Q: The target is nuclear transport factor 2 from the mudskipper Periophthalmus magnuspinnatus, with this sequence: MFSQKQHQEEAQQVGSQFVRYYYNLFDTDRQQLQNLYTPESLLYWHGEVCRGSTQISSGITNLPFNKIVHVITTDDHQLTPQNYILSMVIGQLQMDSNRPVNFHETFLLKKESQSWMLINQAFRFTS
The starting binder is a nanobody, its residues numbered sequentially along the chain: QVQLQESGGGLVQAGDSLRLSCAASGRNFVILSMGWFRQAPGKEREFVAGIGWFTGSTHYADFVKGRFTISRDNVKNTVYLQMNSLKPEDTAVYYCAAKLYVISEDGNREYVYWGQGTQVTVSS

Here is the predicted structure of the unmutated complex.
């Protein structure tokens, strides 16, 4: 007998694993991030809107740095009524020799067949 | 520490083309968007064109749509304005503007930076 509580705990585990995989891939081989998106995916990057895996991947790949490291400070994950996973990340990143900067990022994950896909995403630098 | 440097202005005849460039230099910033404004003598500064740095999405003022093209080179932190079919009415000082997210010890903030301007003069 699976309860709503067990489904929320599963969503927390999946969301946590997904965002850690996301940032590890971002930091080591960001061209591979394209595989996490669908044609319907949306990314808001500091208010700019990208649609679909190709445009999203192009924006991320064209960011002007050689080296980046993301560190998660806090992440929260919940199951939505539509059985998507809503994830929130607060963390710090460093590009090249710049000073580290804080960021906030939100993810909405939809299960498609055997994979969780990133369908909505919003990113901003924070103070 | 952040500087914007425009170049490419000059004197041309009506119908000619010019390409303006603006490079952002320095450390501890992220470019969010860049664009061009212009100011003719005795007039207010007006928007010409802008480009979002992440998406490459472009926006143009109605009066220049079709004649000017904005583009960017992410590696060089440089925005370009290709100006074709120039008219005497295009005579102005052209200013580069950049919206930057500046990373500092005192806190991080969005700022709009302006270049010093480059003169474009179109004679009939």
């Amino acid at each position: 007998m699976f309860s709503q509580k067990q489904h929320q705990e599963e969503a927390q585990q999946v969301g946590s694993q997904f965002v850690r995989y996301y940032y590890n891939l971002f930091d080591t081989d960001r061209q591979q991030l394209q595989n996490l998106y669908t044609p319907e995916s949306l990314l808001y990057w500091h208010g700019e809107v990208c649609r679909g895996s190709t445009q999203i991947s192009s924006g991320i790949t064209n960011l002007p740095f050689n080296k980046i490291v993301h560190v998660i400070t806090t992440d929260d994950h919940q199951l939505t009524p539509q059985n998507y996973i809503l994830s929130m990340v607060i963390g710090q990143l460093q590009m090249d020799s710049n000073r580290p900067v804080n960021f906030h990022e939100t993810f909405l994950l939809k299960k498609e067949s055997q994979s969780w896909m990133l369908i909505n995403q919003a990113f901003r630098f924070t103070s | 520490q952040v500087q914007l440097q425009e170049s490419g202005g000059g004197l041309v005849q009506a119908g000619d083309s010019l390409r303006l460039s603006c490079a952002a230099s320095g450390r501890n910033f992220v470019i969010l968007s860049m664009g061009w404004f212009r100011q003719a003598p005795g007039k207010e500064r007006e928007f010409v064109a802008g480009i979002g740095w992440f998406t490459g999405s472009t926006h143009y003022a109605d009066f220049v749509k079709g004649r000017f093209t904005i583009s960017r080179d992410n590696v060089k932190n440089t925005v370009y304005l290709q100006m074709n079919s120039l008219k005497p009415e295009d005579t102005a000082v052209y200013y580069c503007a950049a919206k930057l997210y500046v990373i500092s010890e005192d806190g991080n903030r969005e700022y709009v930076y302006w270049g010093q301007g480059t003169q474009v003069t179109v004679s009939s």
Every structure and binding effect discussed here is a computed prediction; nothing has been measured in a laboratory. The first candidate makes one substitution, Phe54Tyr, in the binder's CDR2. How does it fare?

A: Predicted affinity is lower, so the starting design remains the running best. Phe54 sits among the target's Leu43, Trp45, Cys50, Gly59, Ile60 and Leu63, a largely nonpolar pocket, while its backbone hydrogen-bonds to the target's Glu48. Tyr54 keeps all of that, and its side chain adds a hydrogen bond to the backbone of Ile60. The extra bond does not pay off in the prediction. A likely reason is that the added hydroxyl is polar and the surroundings are mostly not.

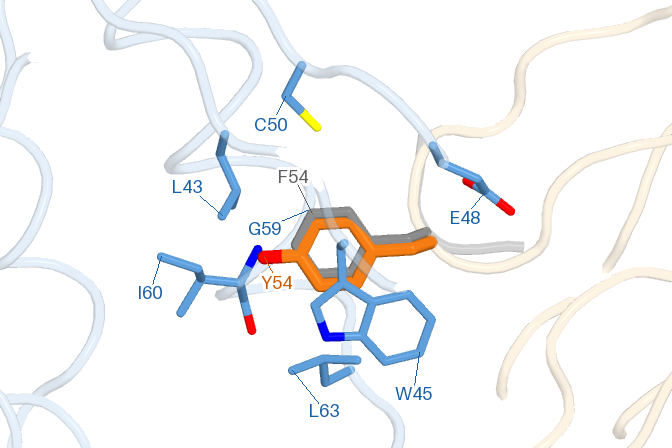
Close-up of the binder's Phe54Tyr, with the old side chain in gray, the new one in orange and target residues, including Trp45, Gly59, Ile60 and Leu63, in blue. Here and below, any dashes link polar atoms that lie close in one sampled model; the discussion ignores those that don't recur across predictions.

Q: The next candidate changes the same residue differently: Phe54Leu, alone. What happens when the ring is replaced by a smaller, still greasy side chain?

A: Predicted affinity is much lower, and the substitution is dropped. The model no longer settles on a trustworthy arrangement of the two proteins, so there are no new contacts to read. Leucine is nonpolar, as phenylalanine is, but it is smaller and has no aromatic ring. The inference is that greasiness alone is not enough here and that the pocket also needs the ring's bulk.

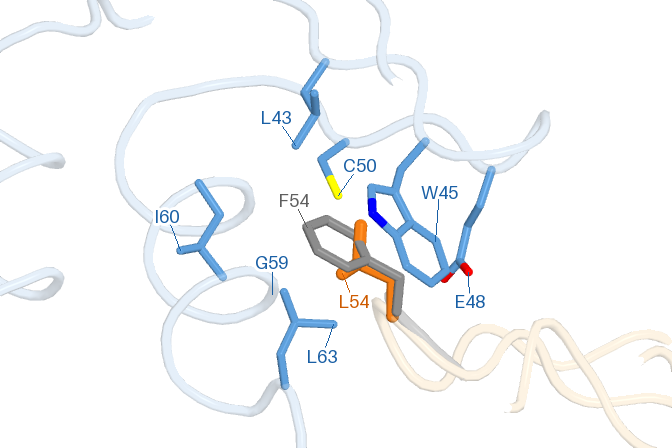
Close-up of Phe54Leu in the binder, with the target's Leu43, Trp45, Gly59, Ile60 and Leu63 among the residues drawn.

Q: Now three substitutions arrive together: Leu32Gly in CDR1, Phe54Gln in CDR2 and Ile103Leu in CDR3. Where does that leave the binder?

A: With a much lower predicted affinity; the starting design still stands. Before the change, Leu32 rests against the target's Trp45 and His46, Phe54 fills its pocket, and Ile103 touches Arg99 and Val101. Afterward no reliable complex is predicted. Glycine has no side chain to offer, and glutamine puts a polar group where a nonpolar ring was, so either could plausibly do harm. The candidate cannot show how the loss divides among the three.

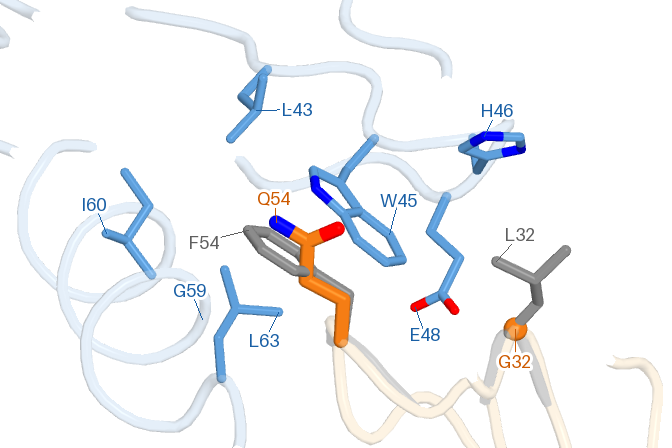
Leu32Gly and Phe54Gln laid onto the earlier design's pose, near the target's Trp45, His46, Gly59, Ile60 and Leu63.

Q: The following candidate combines Phe54Tyr with two CDR3 substitutions, Tyr101Leu and Ile103Leu. Does it do any better?

A: No. Predicted affinity is lower than the running best, which is unchanged. Tyr54 again keeps the pocket contacts and bonds to the backbone of the target's Ile60, but the backbone bond to Glu48 is gone. Leu103 touches Arg99 and Val101 just as isoleucine did. The larger change is at 101: tyrosine contacts His46, Val101 and Phe125 and bonds to the backbone of Thr126, whereas leucine keeps only Phe125. The binder's Val30 also loses Met95. Losing the aromatic ring at 101 may contribute, though the substitutions are not separated.

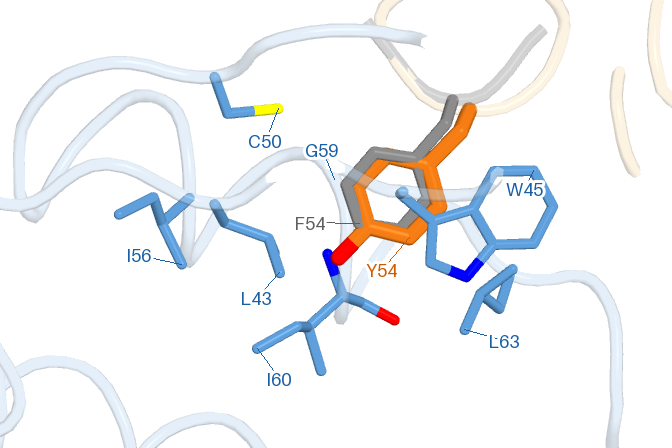
Close-up of Phe54Tyr from the triple candidate, with the target's Leu43, Trp45, Gly59, Ile60 and Leu63 among the residues drawn.

Q: Next come Val30Leu in CDR1 with Phe54Ala and Thr55Lys in CDR2. What is the result?

A: Predicted affinity is much lower, and none of the three is kept. In the running best, Val30 meets the target's Trp45, Met95 and Phe125. Thr55 lies against Glu48 and Cys50 and hydrogen-bonds to Glu48 through both backbone and side chain. The new complex is not predicted with any confidence, so whether Lys55 finds the oppositely charged Glu48 is unknown. Alanine at 54 is far too small to replace a phenyl ring, which probably matters, but the shares of blame remain open.

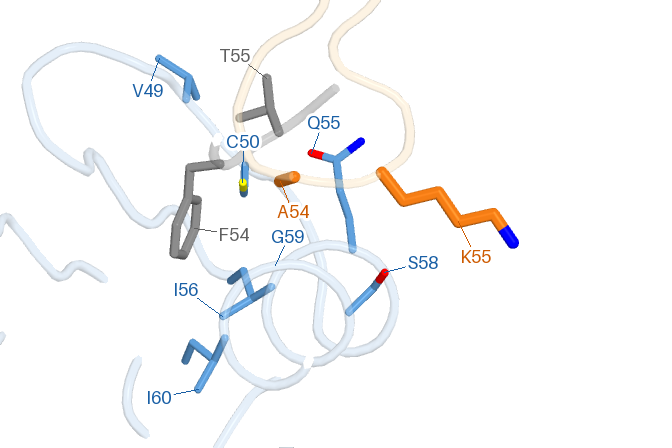
Close-up of Phe54Ala and Thr55Lys, with the target's Val49, Cys50, Gln55, Ile56, Ser58, Gly59 and Ile60.

Q: A single CDR3 substitution follows: Asn108Thr. Is this position sensitive?

A: It appears to be, since predicted affinity is lower and asparagine stays. The puzzle is that the contacts look richer. Asn108 only grazes the target's Val101, Thr126 and Ser127, while Thr108 rests on Val101 and hydrogen-bonds to the backbone of Thr126. The binder's Tyr101 also gains a bond to the backbone of Phe125. Nothing in these contacts explains the drop, which is a useful warning against scoring designs by counting interactions.

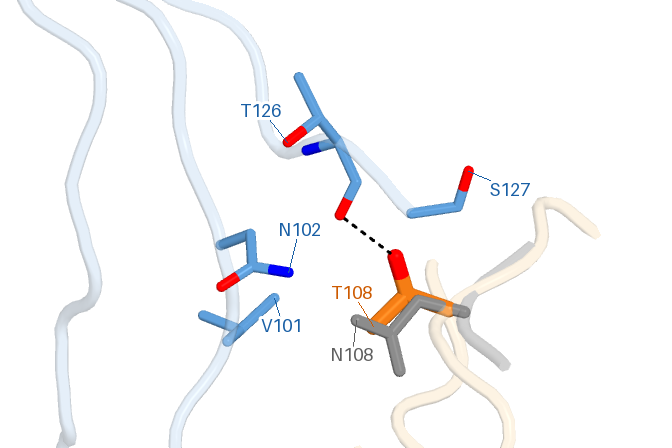
Close-up of Asn108Thr in the binder, with the target's Val101, Asn102, Thr126 and Ser127.

Q: What of Phe54Leu combined with two CDR3 substitutions, Tyr101Thr and Glu110Gln?

A: Predicted affinity is lower, and the running best holds. Leu54 keeps the target's Trp45, Gly59 and Leu63 but loses Leu43, Cys50, Ile60 and the backbone bond to Glu48. Thr101 has only a loose touch on Phe125. Gln110 bonds to the backbone of Phe125, giving up glutamate's hydrogen bond to His46 and its salt bridge with Arg124. That last loss makes sense, because glutamine is uncharged. Asn28 also loses its bonds to Asn98 and Arg99, while Leu32 and Asn108 pick up new contacts that do not make up the difference. The three effects cannot be told apart.

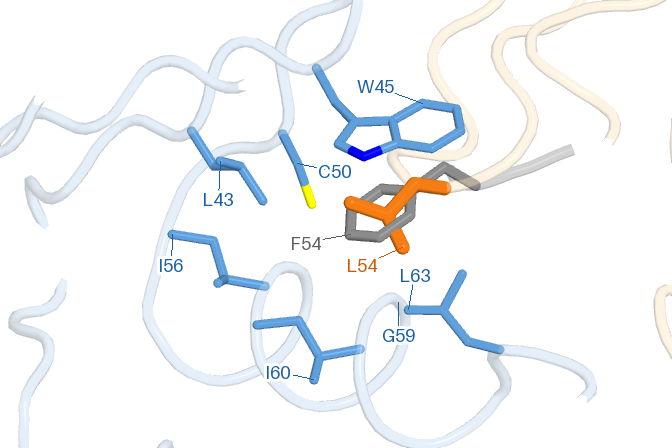
Close-up of Phe54Leu from the triple candidate, with the target's Leu43, Trp45, Gly59, Ile60 and Leu63 among the residues drawn.

Q: Another trio: Leu32Ala in CDR1, Phe54Ile in CDR2 and Ile103Tyr in CDR3. How does it compare?

A: Much lower in predicted affinity, so it is set aside. Once more the model gives no dependable complex, and any contacts made by Tyr103 cannot be judged. Two of the substitutions shrink side chains that face the target: Leu32 beside Trp45 and His46, and Phe54 in its pocket. Lost nonpolar bulk is a reasonable suspicion, not an isolated cause.

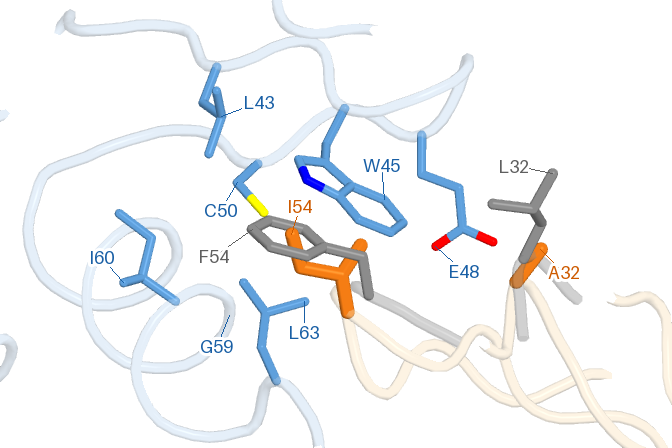
Close-up of Leu32Ala and Phe54Ile, with the target's Leu43, Trp45, Glu48, Gly59, Ile60 and Leu63 among the residues drawn.

Q: Then comes Tyr101Phe on its own, which removes just the hydroxyl from that CDR3 ring. What does the prediction say?

A: Predicted affinity is higher, and Phe101 becomes part of the running best. The ring still rests on the target's His46, Val101 and Phe125, and now on Thr126 as well. The price is tyrosine's hydrogen bond to the backbone of Thr126. The trade suggests that at this spot, a nonpolar ring suits its neighbors better than one carrying a polar group.

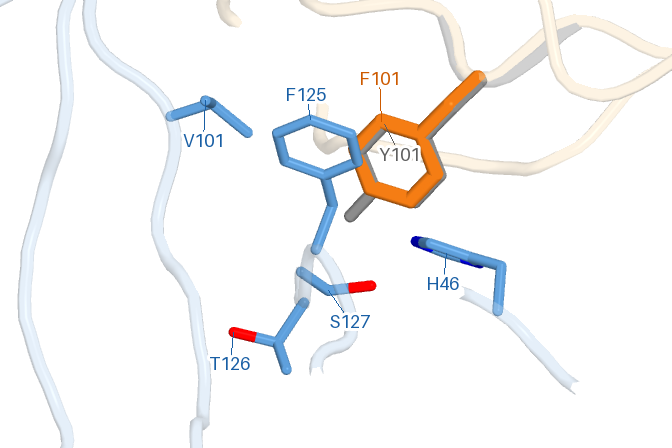
Close-up of Tyr101Phe in the binder, with the target's His46, Val101, Phe125, Thr126 and Ser127.

Q: With Phe101 in place, the next candidate adds Phe54Trp, Ile103Leu and Asn108Ile. Does a larger ring at 54 help?

A: Not in this company: predicted affinity is much lower, and the running best keeps its residues. In that design Asn108 hydrogen-bonds to the backbone of the target's Thr126 through its side chain and to Ser127 through its own backbone. Isoleucine's side chain cannot form the first of these bonds. Tryptophan may also be too large for the pocket, but with no confident complex predicted, neither idea can be checked.

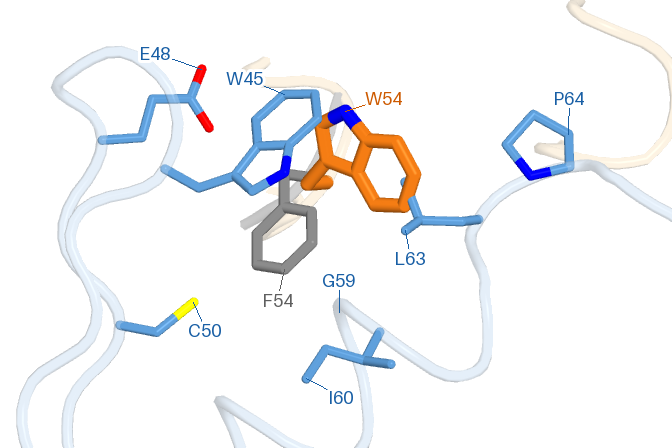
Phe54Trp laid onto the earlier design's pose, near the target's Trp45, Glu48, Gly59, Ile60, Leu63 and Pro64.

Q: Consider Asn28Asp and Ser33Gly in CDR1 with Asn108Asp in CDR3. What changes?

A: Predicted affinity is about the same, so the running best is left as it was. Asp28 keeps the contacts of Asn28 with the target's Asn98 and Arg99 and adds a salt bridge to Arg99, as expected of opposite charges. Asp108, however, gives up both hydrogen bonds and merely touches Ser127. Residue 33 has no steady contact with the target in either form. A gain at 28 may be offsetting a loss at 108, though the candidate cannot prove it.

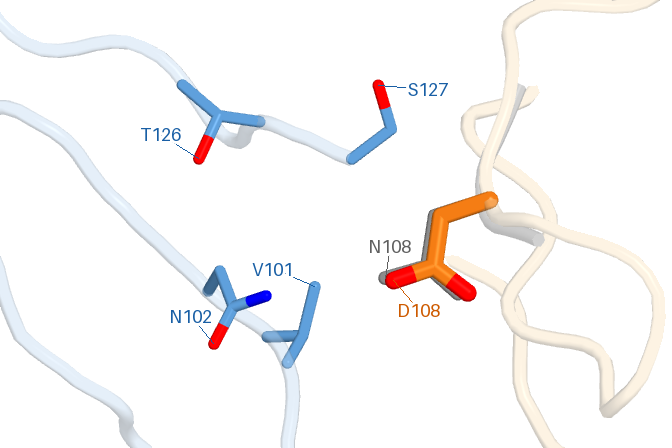
Close-up of Asn108Asp in the binder, with the target's Val101, Asn102, Thr126 and Ser127.

Q: Ile31Leu, in CDR1, comes next and comes alone. Does so mild a substitution register?

A: It does: predicted affinity is lower, and isoleucine is retained. Ile31 makes only a glancing contact with the target's Trp45, and Leu31 makes none that lasts. Elsewhere, Asn108 loses its backbone bond to Ser127. These are small differences between two side chains of similar size and polarity, and they do not clearly account for the result.

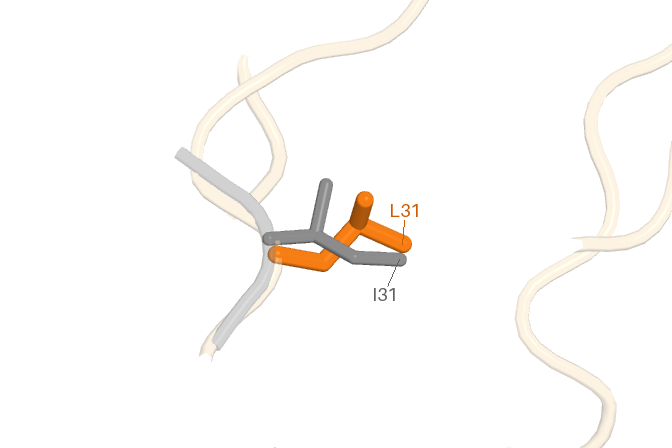
Close-up of Ile31Leu in the binder; no target residue lies close enough to be drawn.

Q: Asn28Asp returns, now with Leu32Ile in CDR1 and Thr55Phe in CDR2. What is the verdict?

A: Predicted affinity is higher, and all three substitutions are carried forward. Asp28 again pairs with the target's Arg99, though it loses its backbone bond to Asn98. Ile32 keeps His46 but not Trp45. Phe55 reaches Leu43, Glu48, Val49, Cys50 and Gly59, taking over Leu43 and Cys50 from Phe54, and the binder's Gly56 and Ser57 gain hydrogen bonds to Glu48. A second nonpolar ring in CDR2 probably helps, but the benefit belongs to the trio until the substitutions are tested singly.

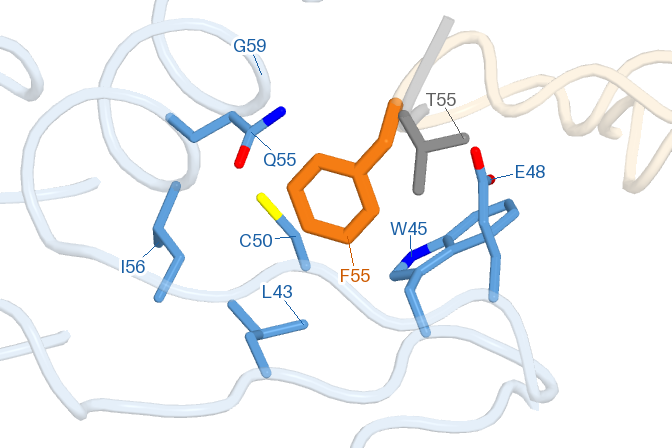
Close-up of Thr55Phe in the binder, with the target's Leu43, Trp45, Glu48, Cys50 and Gly59 among the residues drawn.

Q: Building on that, a candidate brings Asp28Glu, Val30Trp and Phe54Trp. How does it rank?

A: Predicted affinity is much lower, and the running best is untouched. Glu28 keeps the salt bridge with the target's Arg99 but loses the bond to its backbone. Trp30 trades Trp45 for Met95 and Asn98 while holding Phe125. Trp54 keeps Trp45 and Leu63 but loses Gly59 and Ile60, consistent with a side chain too large for that pocket. Asn74 and Asn108 each lose a hydrogen bond too. No single substitution can be blamed.

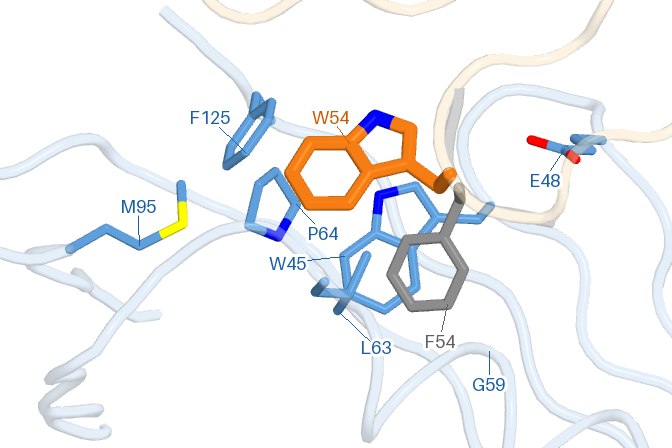
Close-up of Phe54Trp in the binder, with the target's Trp45, Glu48, Gly59, Leu63, Pro64, Met95 and Phe125.

Q: And Val30Tyr, as a lone substitution in CDR1?

A: Predicted affinity is higher, so Tyr30 joins the running best. Valine touches the target's Trp45 and Phe125. Tyrosine gives up Trp45, keeps Phe125 and adds Met95, Asn98 and Val101. Asn108 loses its side-chain bond to the backbone of Thr126, evidently an affordable cost in the prediction. The larger aromatic side chain likely helps by covering more of the target's mixed surface here.

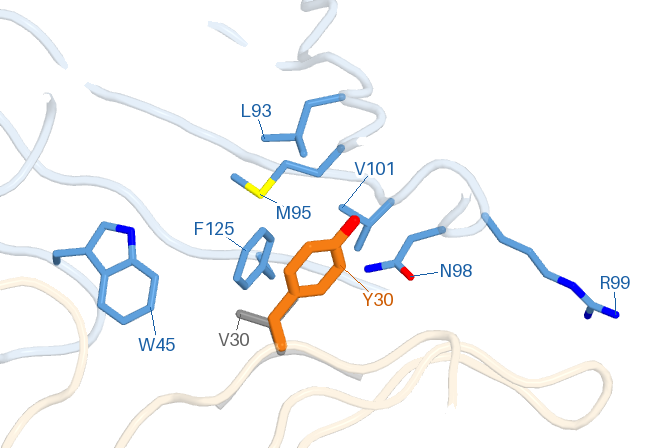
Close-up of Val30Tyr in the binder, with the target's Trp45, Met95, Asn98, Val101 and Phe125 among the residues drawn.

Q: Which design finishes as the best?

A: The one carrying Asn28Asp, Val30Tyr, Leu32Ile, Thr55Phe and Tyr101Phe. Its predicted affinity is much higher than the starting design's, and its complex is modelled with confidence. Its sequence is: QVQLQESGGGLVQAGDSLRLSCAASGRDFYIISMGWFRQAPGKEREFVAGIGWFFGSTHYADFVKGRFTISRDNVKNTVYLQMNSLKPEDTAVYYCAAKLFVISEDGNREYVYWGQGTQVTVSS

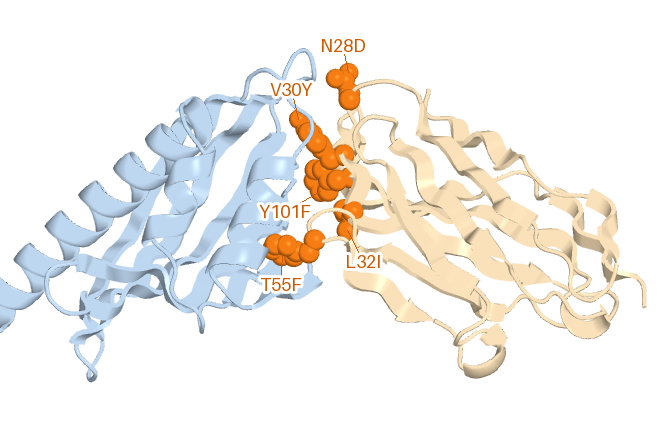
The whole final complex, with the target in pale blue, the binder in pale orange and the side chains that differ from the start shown as orange spheres.

Q: What, then, does this target want from a binder?

A: The predictions favor nonpolar aromatic rings at the center. Position 54 carries the most evidence: phenylalanine outranks every replacement tried. Tyrosine and leucine each fall short alone, while glutamine, alanine, isoleucine and tryptophan fail only in mixed company, so their individual costs are less certain. Position 101 favors phenylalanine over tyrosine; leucine and threonine there appear only in losing combinations. Phenylalanine at 55 looks promising beside the target's Leu43 and Cys50, though it arrived with two other substitutions.

At position 30, tyrosine is favored over valine on its own evidence, while leucine and tryptophan have been seen only in poor combinations. Position 32 seems to want a branched nonpolar side chain; glycine and alanine accompany large losses.

Charge matters at the edges. Aspartate at 28 can pair with the target's Arg99, as Glu105 does, and Glu110 pairs with Arg124. Keeping these acids is the cautious choice, although none has been tested alone. Asparagine at 108 and isoleucine at 31 are also worth keeping, since a single conservative substitution at each lowers predicted affinity for reasons the contacts leave unclear.

What to avoid is shrinking the ring at 54, adding polarity to it, or assuming that one more hydrogen bond means tighter binding. Whether any of these designs truly binds remains unknown.